User: Which surface does this nanobody cover on its target, a winged helix-turn-helix transcriptional regulator from Reyranella sp.?

Target: MKETKMALELNDDDKVSLDGLIRTVMTVRETDPEMPAQTLYALLEIVKNPGITMIELQNKLNMSSAGTSRVVSRLSQIEKPNVPGLDFVLRSENLMDRRNKIVQPTPKGLAFVRKLLRKL

Starting nanobody: QVQLQESGGGLEQPGGSLRLSCATSGVTGSIHFIGWYRQAPGKQRELVATFIGDDIIGYADFVEGRFTISRDNAKNTVYLQMNGLRPEDTAVYYCHALIRRPGSNEGKNYWGQGTQVTVSS

Advisor: It covers the target's strands and the neighbouring loops and helix. All structures and binding outcomes here are computed predictions, with no experimental measurement behind them. Residues are numbered sequentially along each chain, not by an antibody scheme.

User: Binder Leu98, in CDR3, rests against target Leu90 and Ser92. Can the L98V mutant out-bind the starting design?

Advisor: No, it is predicted to fall short. Valine only grazes target Leu90 and Gln104, probably because the shorter side chain reaches the strand poorly in this pose.

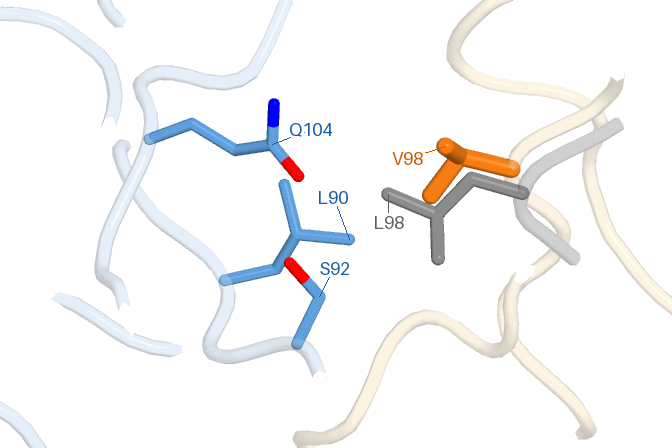
L98V beside target Leu90, Ser92 and Gln104, with the old side chain gray, the new one orange and target residues blue. Only one of the repeated predictions is pictured each time, with dashes for its possible hydrogen bonds; the discussion ignores those that don't recur across predictions.

User: Say we engineer N109D into CDR3, where asparagine touches target Leu95. Gain, loss, or no real change?

Advisor: A predicted loss. Aspartate leaves target Leu95 and only brushes Ser92 and Glu93. Lost packing may be the cause, perhaps compounded by placing an acid near that glutamate.

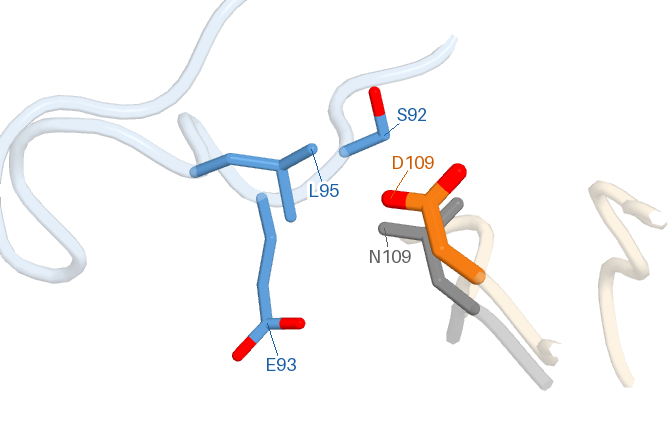
N109D with target Ser92, Glu93 and Leu95.

User: Does L98D, replacing the leucine against target Leu90 and Ser92, favour binding or disfavour it?

Advisor: It strongly disfavours it in the prediction. No reliable pose emerges, so the new contacts are unknown, but burying a charge beside a hydrophobic leucine is probably costly.

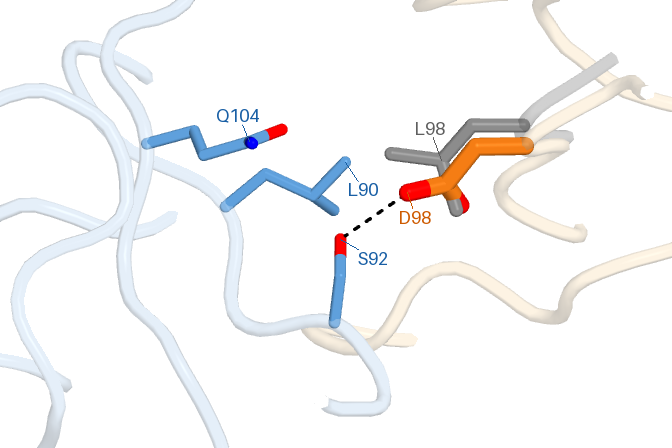
L98D with target Leu90, Ser92 and Gln104.

User: Binder Phe33, in CDR1, leans on target Gln104. Is the binder improved by F33T?

Advisor: It appears so: predicted binding improves, and this mutant becomes the working design. Threonine hardly reaches target Gln104, but binder His32 now packs there, while binder Asn105 loses a backbone hydrogen bond with target Arg91. Removing the bulky ring may let the histidine settle against the strand.

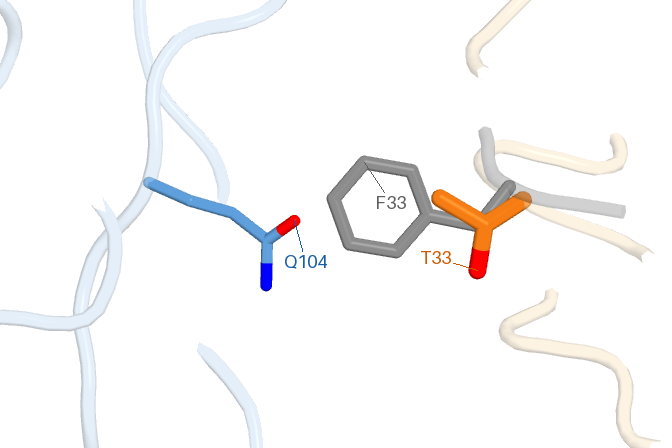
F33T beside target Gln104.

User: Next come L98R and E106S together. Binder Leu98 meets target Leu90 and Ser92, and CDR3's Glu106 forms a salt bridge with target Lys101. Can this mutant out-bind the working design?

Advisor: No, it is predicted to fall far short, with no dependable pose. A long, charged side chain at a packing site and the removal of a salt-bridging acid could both hurt, and their effects cannot be separated.

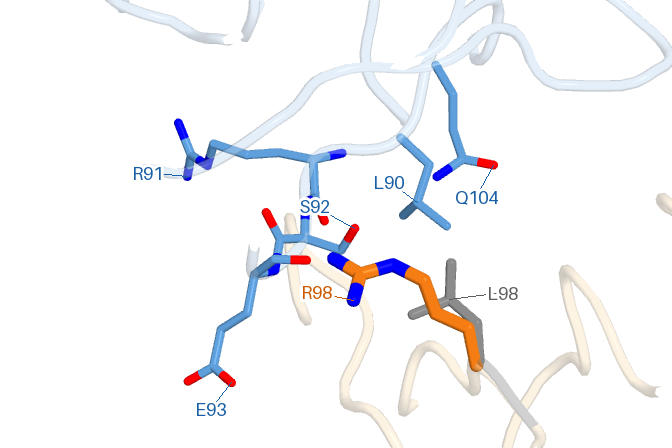
L98R laid onto the earlier design's pose, near target Leu90, Ser92 and Gln104.

User: Say we combine E106R and N109S, replacing the binder's partners for target Lys101 and Leu95. Gain, loss, or no real change?

Advisor: A large computed loss. The new arginine lies along target Arg91, Ser92 and Glu93, close to the positive charges of target Arg91 and Lys101. The serine loses target Leu95. Repulsion where there was attraction is a plausible cause, though either replacement may contribute.

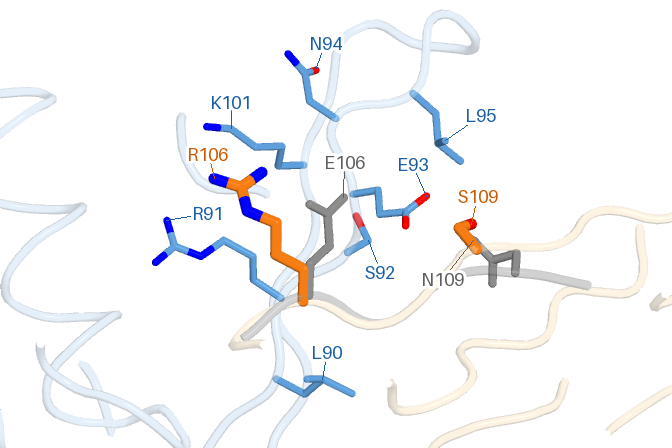
E106R and N109S with target Arg91, Ser92, Glu93, Leu95 and Lys101.

User: Binder Leu98 sits on target Leu90 and Ser92, while CDR3's Gly103 skims target Ile78. Does L98W with G103S favour binding or disfavour it?

Advisor: The pair heavily disfavours modelled binding and yields no trustworthy pose. Tryptophan may be too bulky against the strand, or serine may restrict a loop that needs glycine's flexibility.

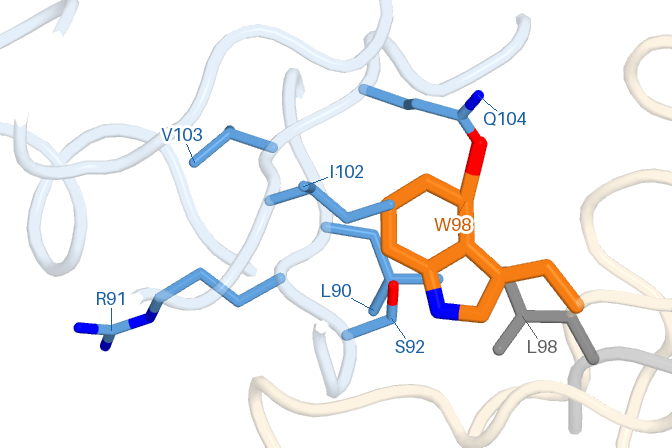
L98W among target Leu90, Ser92, Ile102 and Gln104.

User: With F33T in place, is the binder improved by L98V, again shortening the side chain on target Leu90 and Ser92?

Advisor: It appears not; predicted binding worsens. Valine makes only glancing contact with target Leu90. Binder His32 also loses target Gln104, and framework Tyr37 loses target Leu95. Leucine's reach still seems useful in this arrangement.

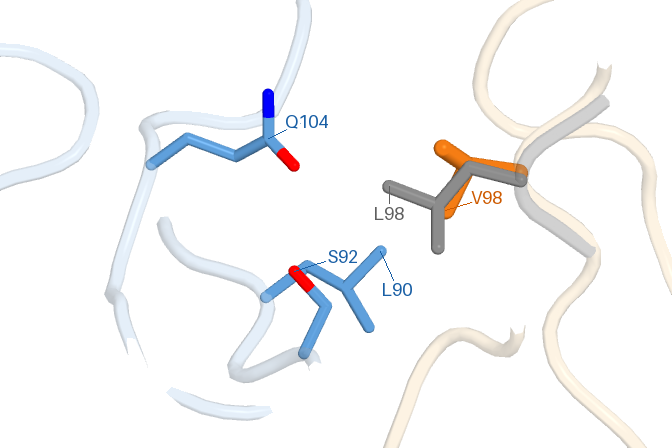
L98V near target Leu90, Ser92 and Gln104.

User: Now take L98S, N105T and G107M. Besides the leucine's strand contacts, binder Asn105 touches target Ser76 and Ile78 and hydrogen-bonds to the backbone of Gln77 and Ile78. Binder Gly107 pairs backbones with target Arg91. Can this mutant out-bind the working design?

Advisor: No, it falls far short in the prediction, and no convincing pose forms. Several CDR3 attachment points change at once, so none can take the blame alone.

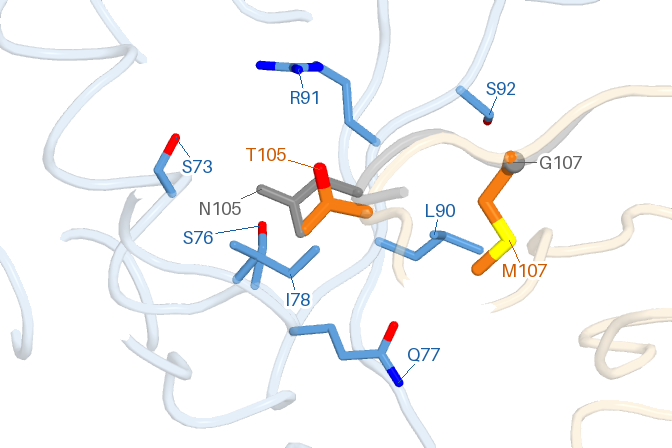
N105T and G107M laid onto the earlier design's pose, near target Ser76, Gln77, Ile78 and Arg91.

User: Say we introduce G53V in CDR2 and S104Y in CDR3. The glycine just brushes target Pro107, and the serine target Gln77 and Ile78. Gain, loss, or no real change?

Advisor: A predicted gain, and both join the working design. Valine packs against target Pro107, a good nonpolar match. The backbones of binder Tyr104, Arg101 and Gly103 hydrogen-bond to target Gln77, and binder Asn105 regains its backbone bond with target Arg91. Added packing, a better-seated loop, or both could explain it.

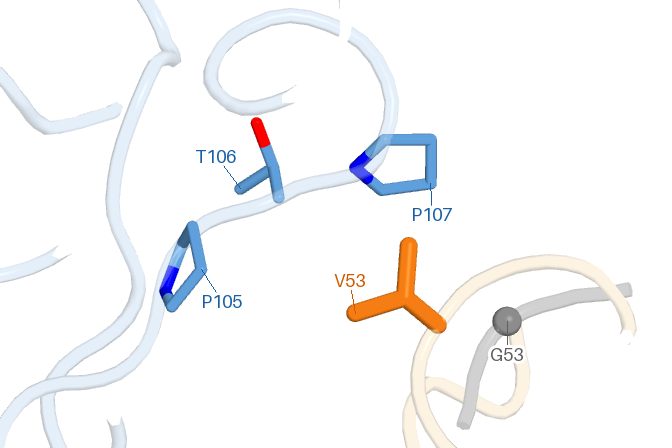
G53V near target Pro105, Thr106 and Pro107, with the old binder laid onto the new pose.

User: Binder Arg101 and Tyr104 now bond to target Gln77, while binder Asn105 holds target Ser76, Gln77, Ile78 and Arg91. Does combining R101A, Y104F and N105S favour binding or disfavour it?

Advisor: It sharply disfavours predicted binding. Alanine and phenylalanine make only faint contact, and serine keeps just the packing against target Ile78. The loop's lost hydrogen bonds probably matter, but no single replacement is isolated.

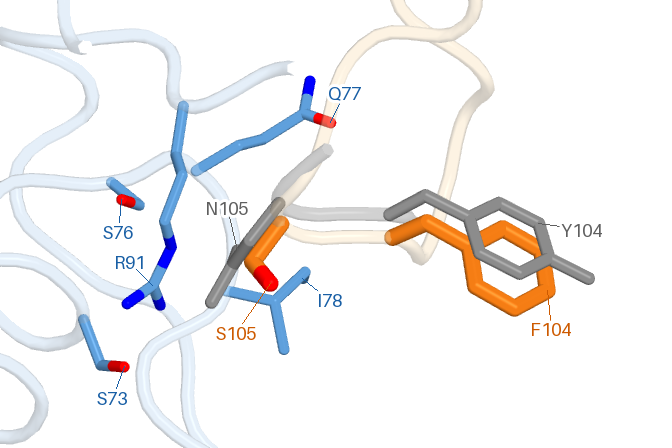
N105S and Y104F with target Ser76, Gln77, Ile78 and Arg91.

User: Is the binder improved by R101L plus E106N? The arginine's backbone bonds to target Gln77, and the glutamate pairs with target Lys101.

Advisor: It appears not; computed binding is far worse. Leucine finds no lasting contact, and asparagine merely skims the target's strand and Lys101. A neutral amide cannot keep the salt bridge, which may explain the decline together with the lost bonds to target Gln77.

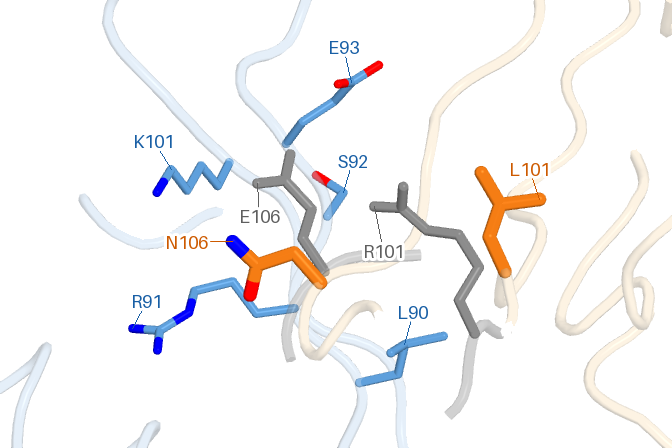
E106N and R101L with target Arg91, Glu93 and Lys101.

User: Binder Asp55, in CDR2, has no stable contact with the target. Can the D55V mutant out-bind the working design?

Advisor: No, it is predicted to tie, and is not kept. Valine finds no partner either, which may explain the indifference. Binder Arg100 gains a hydrogen bond to target Gln77 without evident benefit.

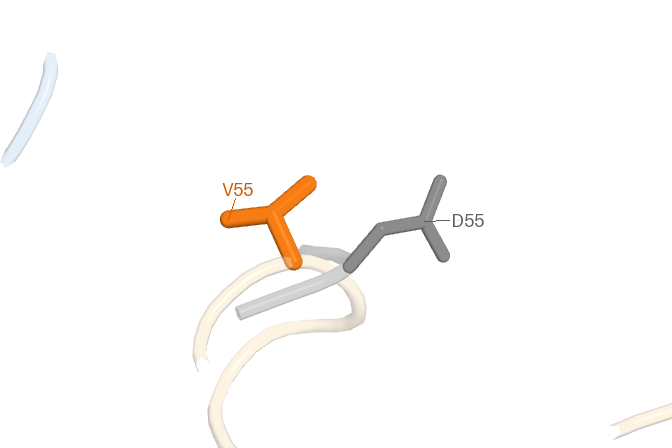
D55V, with no target residue close enough to draw.

User: Say we engineer G107R, where the binder's glycine pairs backbones with target Arg91. Gain, loss, or no real change?

Advisor: A large predicted loss, with no credible pose. Such closely paired backbones probably leave little room for a long side chain, which also fits the earlier mutant containing methionine here.

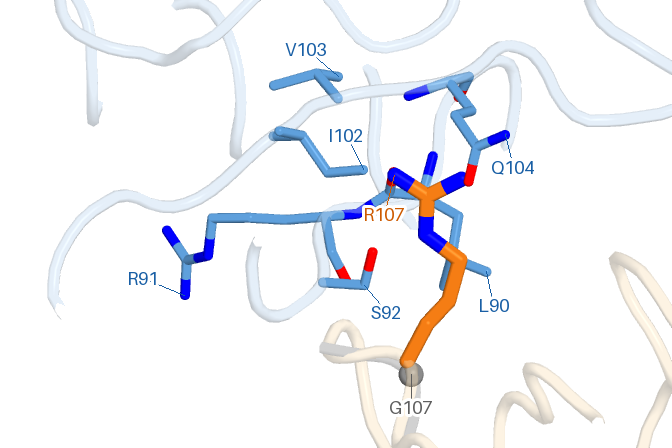
G107R laid onto the earlier design's pose, near target Leu90, Arg91 and Ser92.

User: CDR3's Pro102 lightly touches target Gln77. Does P102L favour binding or disfavour it?

Advisor: Neither, the prediction suggests, so proline stays. Leucine touches target Gln77 just as lightly, implying that the rigid proline ring is not essential here.

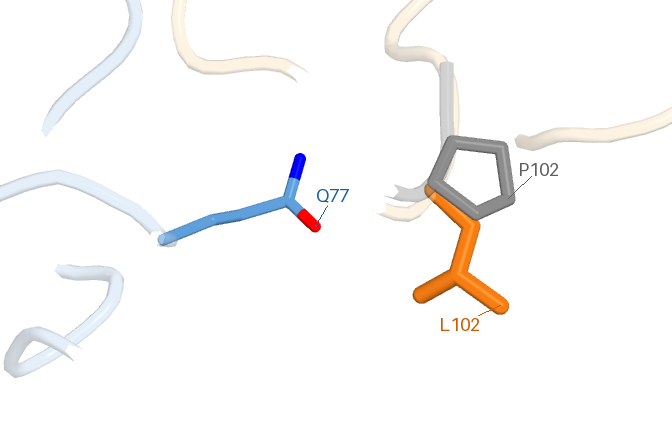
P102L beside target Gln77.

User: Is the binder improved by G58F, L98V and K108F together? CDR2's Gly58 and CDR3's Lys108 lack steady contacts, while binder Leu98 rests on target Leu90 and Ser92.

Advisor: It appears so: predicted binding improves, and all three enter the working design. The pose shifts. Binder Phe58 and framework Leu47 meet target Pro50, binder Phe108 lies against target Glu93 and Leu95, and binder Val98 touches target Ser92. Meanwhile, binder Tyr37 and His96 leave target Leu95, and binder Arg100 loses its salt bridge with target Asp87.

Since L98V alone hurts in both earlier settings, the aromatic rings plausibly drive the gain by covering nonpolar surface. Whether valine suits the new pose or is simply outweighed remains unclear.

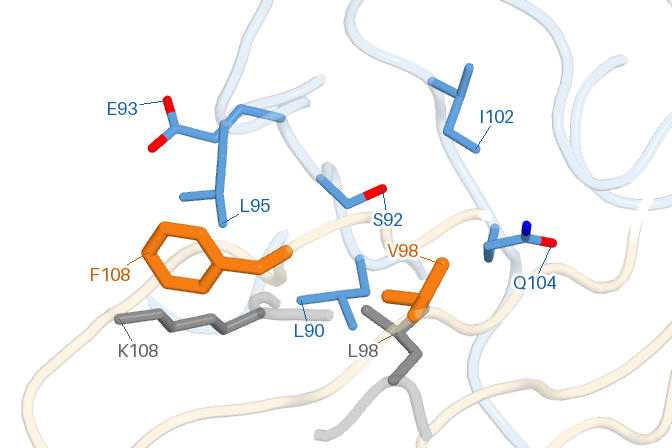
L98V and K108F with target Leu90, Ser92, Glu93 and Leu95.

User: Binder His32 touches target Leu90, Gln104 and Thr106 and hydrogen-bonds to target Pro105's backbone. Binder Arg100 also touches target Leu90. Can a mutant with H32Y and R100V out-bind the working design?

Advisor: No, it is predicted to fall short. Both new residues still meet target Leu90, and tyrosine keeps target Thr106, but its contacts with target Gln104 and Pro105 are gone. The larger ring may be unable to reproduce histidine's hydrogen bond, though R100V could also contribute.

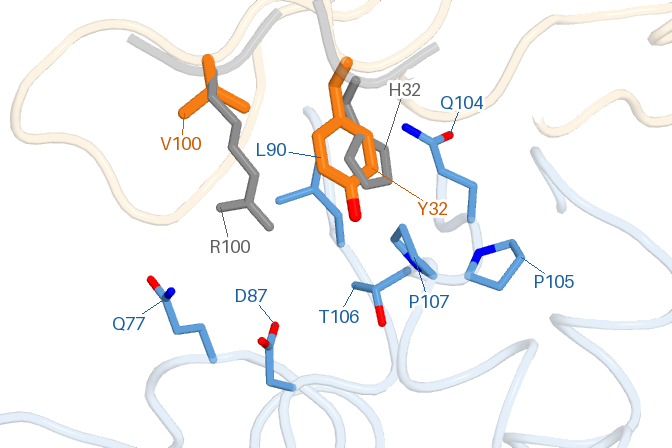
H32Y and R100V with target Leu90, Gln104, Pro105 and Thr106.

User: Which design comes out best overall?

Advisor: The one carrying F33T, G53V, G58F, L98V, S104Y and K108F. It is predicted to bind far better than the start, with a confidently modelled interface.

Final sequence: QVQLQESGGGLEQPGGSLRLSCATSGVTGSIHTIGWYRQAPGKQRELVATFIVDDIIFYADFVEGRFTISRDNAKNTVYLQMNGLRPEDTAVYYCHAVIRRPGYNEGFNYWGQGTQVTVSS

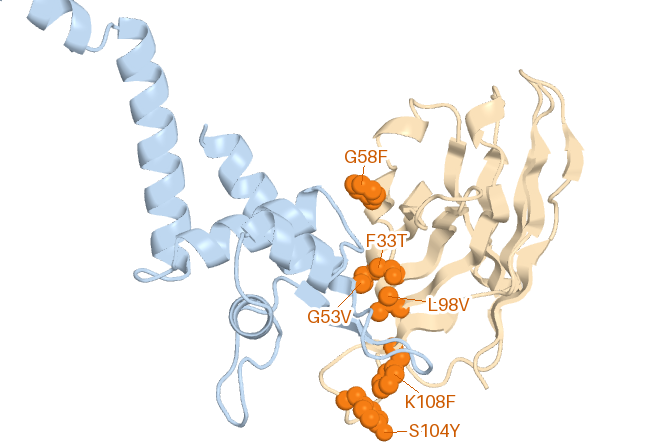
The final complex, with the target pale blue, the binder pale orange and side chains that differ from the start as orange spheres.

User: What does this target want from a binder?

Advisor: The predictions favour a CDR3 that runs along the target's strand. In the final design, binder Gly107 pairs backbones with target Arg91 and Glu93, binder Asn109 hydrogen-bonds to target Ser92, Glu93 and Asn94, and binder Glu106 forms salt bridges with target Arg91 and Lys101. That suggests keeping the glycine, the neutral amide and the acid, along with binder Asn105 against target Ile78.

Around this core, they favour nonpolar packing, although these replacements appear only in combinations: binder Val53 on target Pro107, binder Phe58 on target Pro50, and binder Phe108 on target Leu95. In CDR1, they favour His32 with a small neighbour at position 33, both beside target Gln104.

Binder position 98 seems to need a moderate aliphatic side chain, with leucine preferred in the original pose and valine accommodated in the shifted one. The predictions argue against charge or great bulk there, a long side chain at 107, an acid at 109, and combinations that remove the acid at 106 or strip CDR3 of its hydrogen bonds.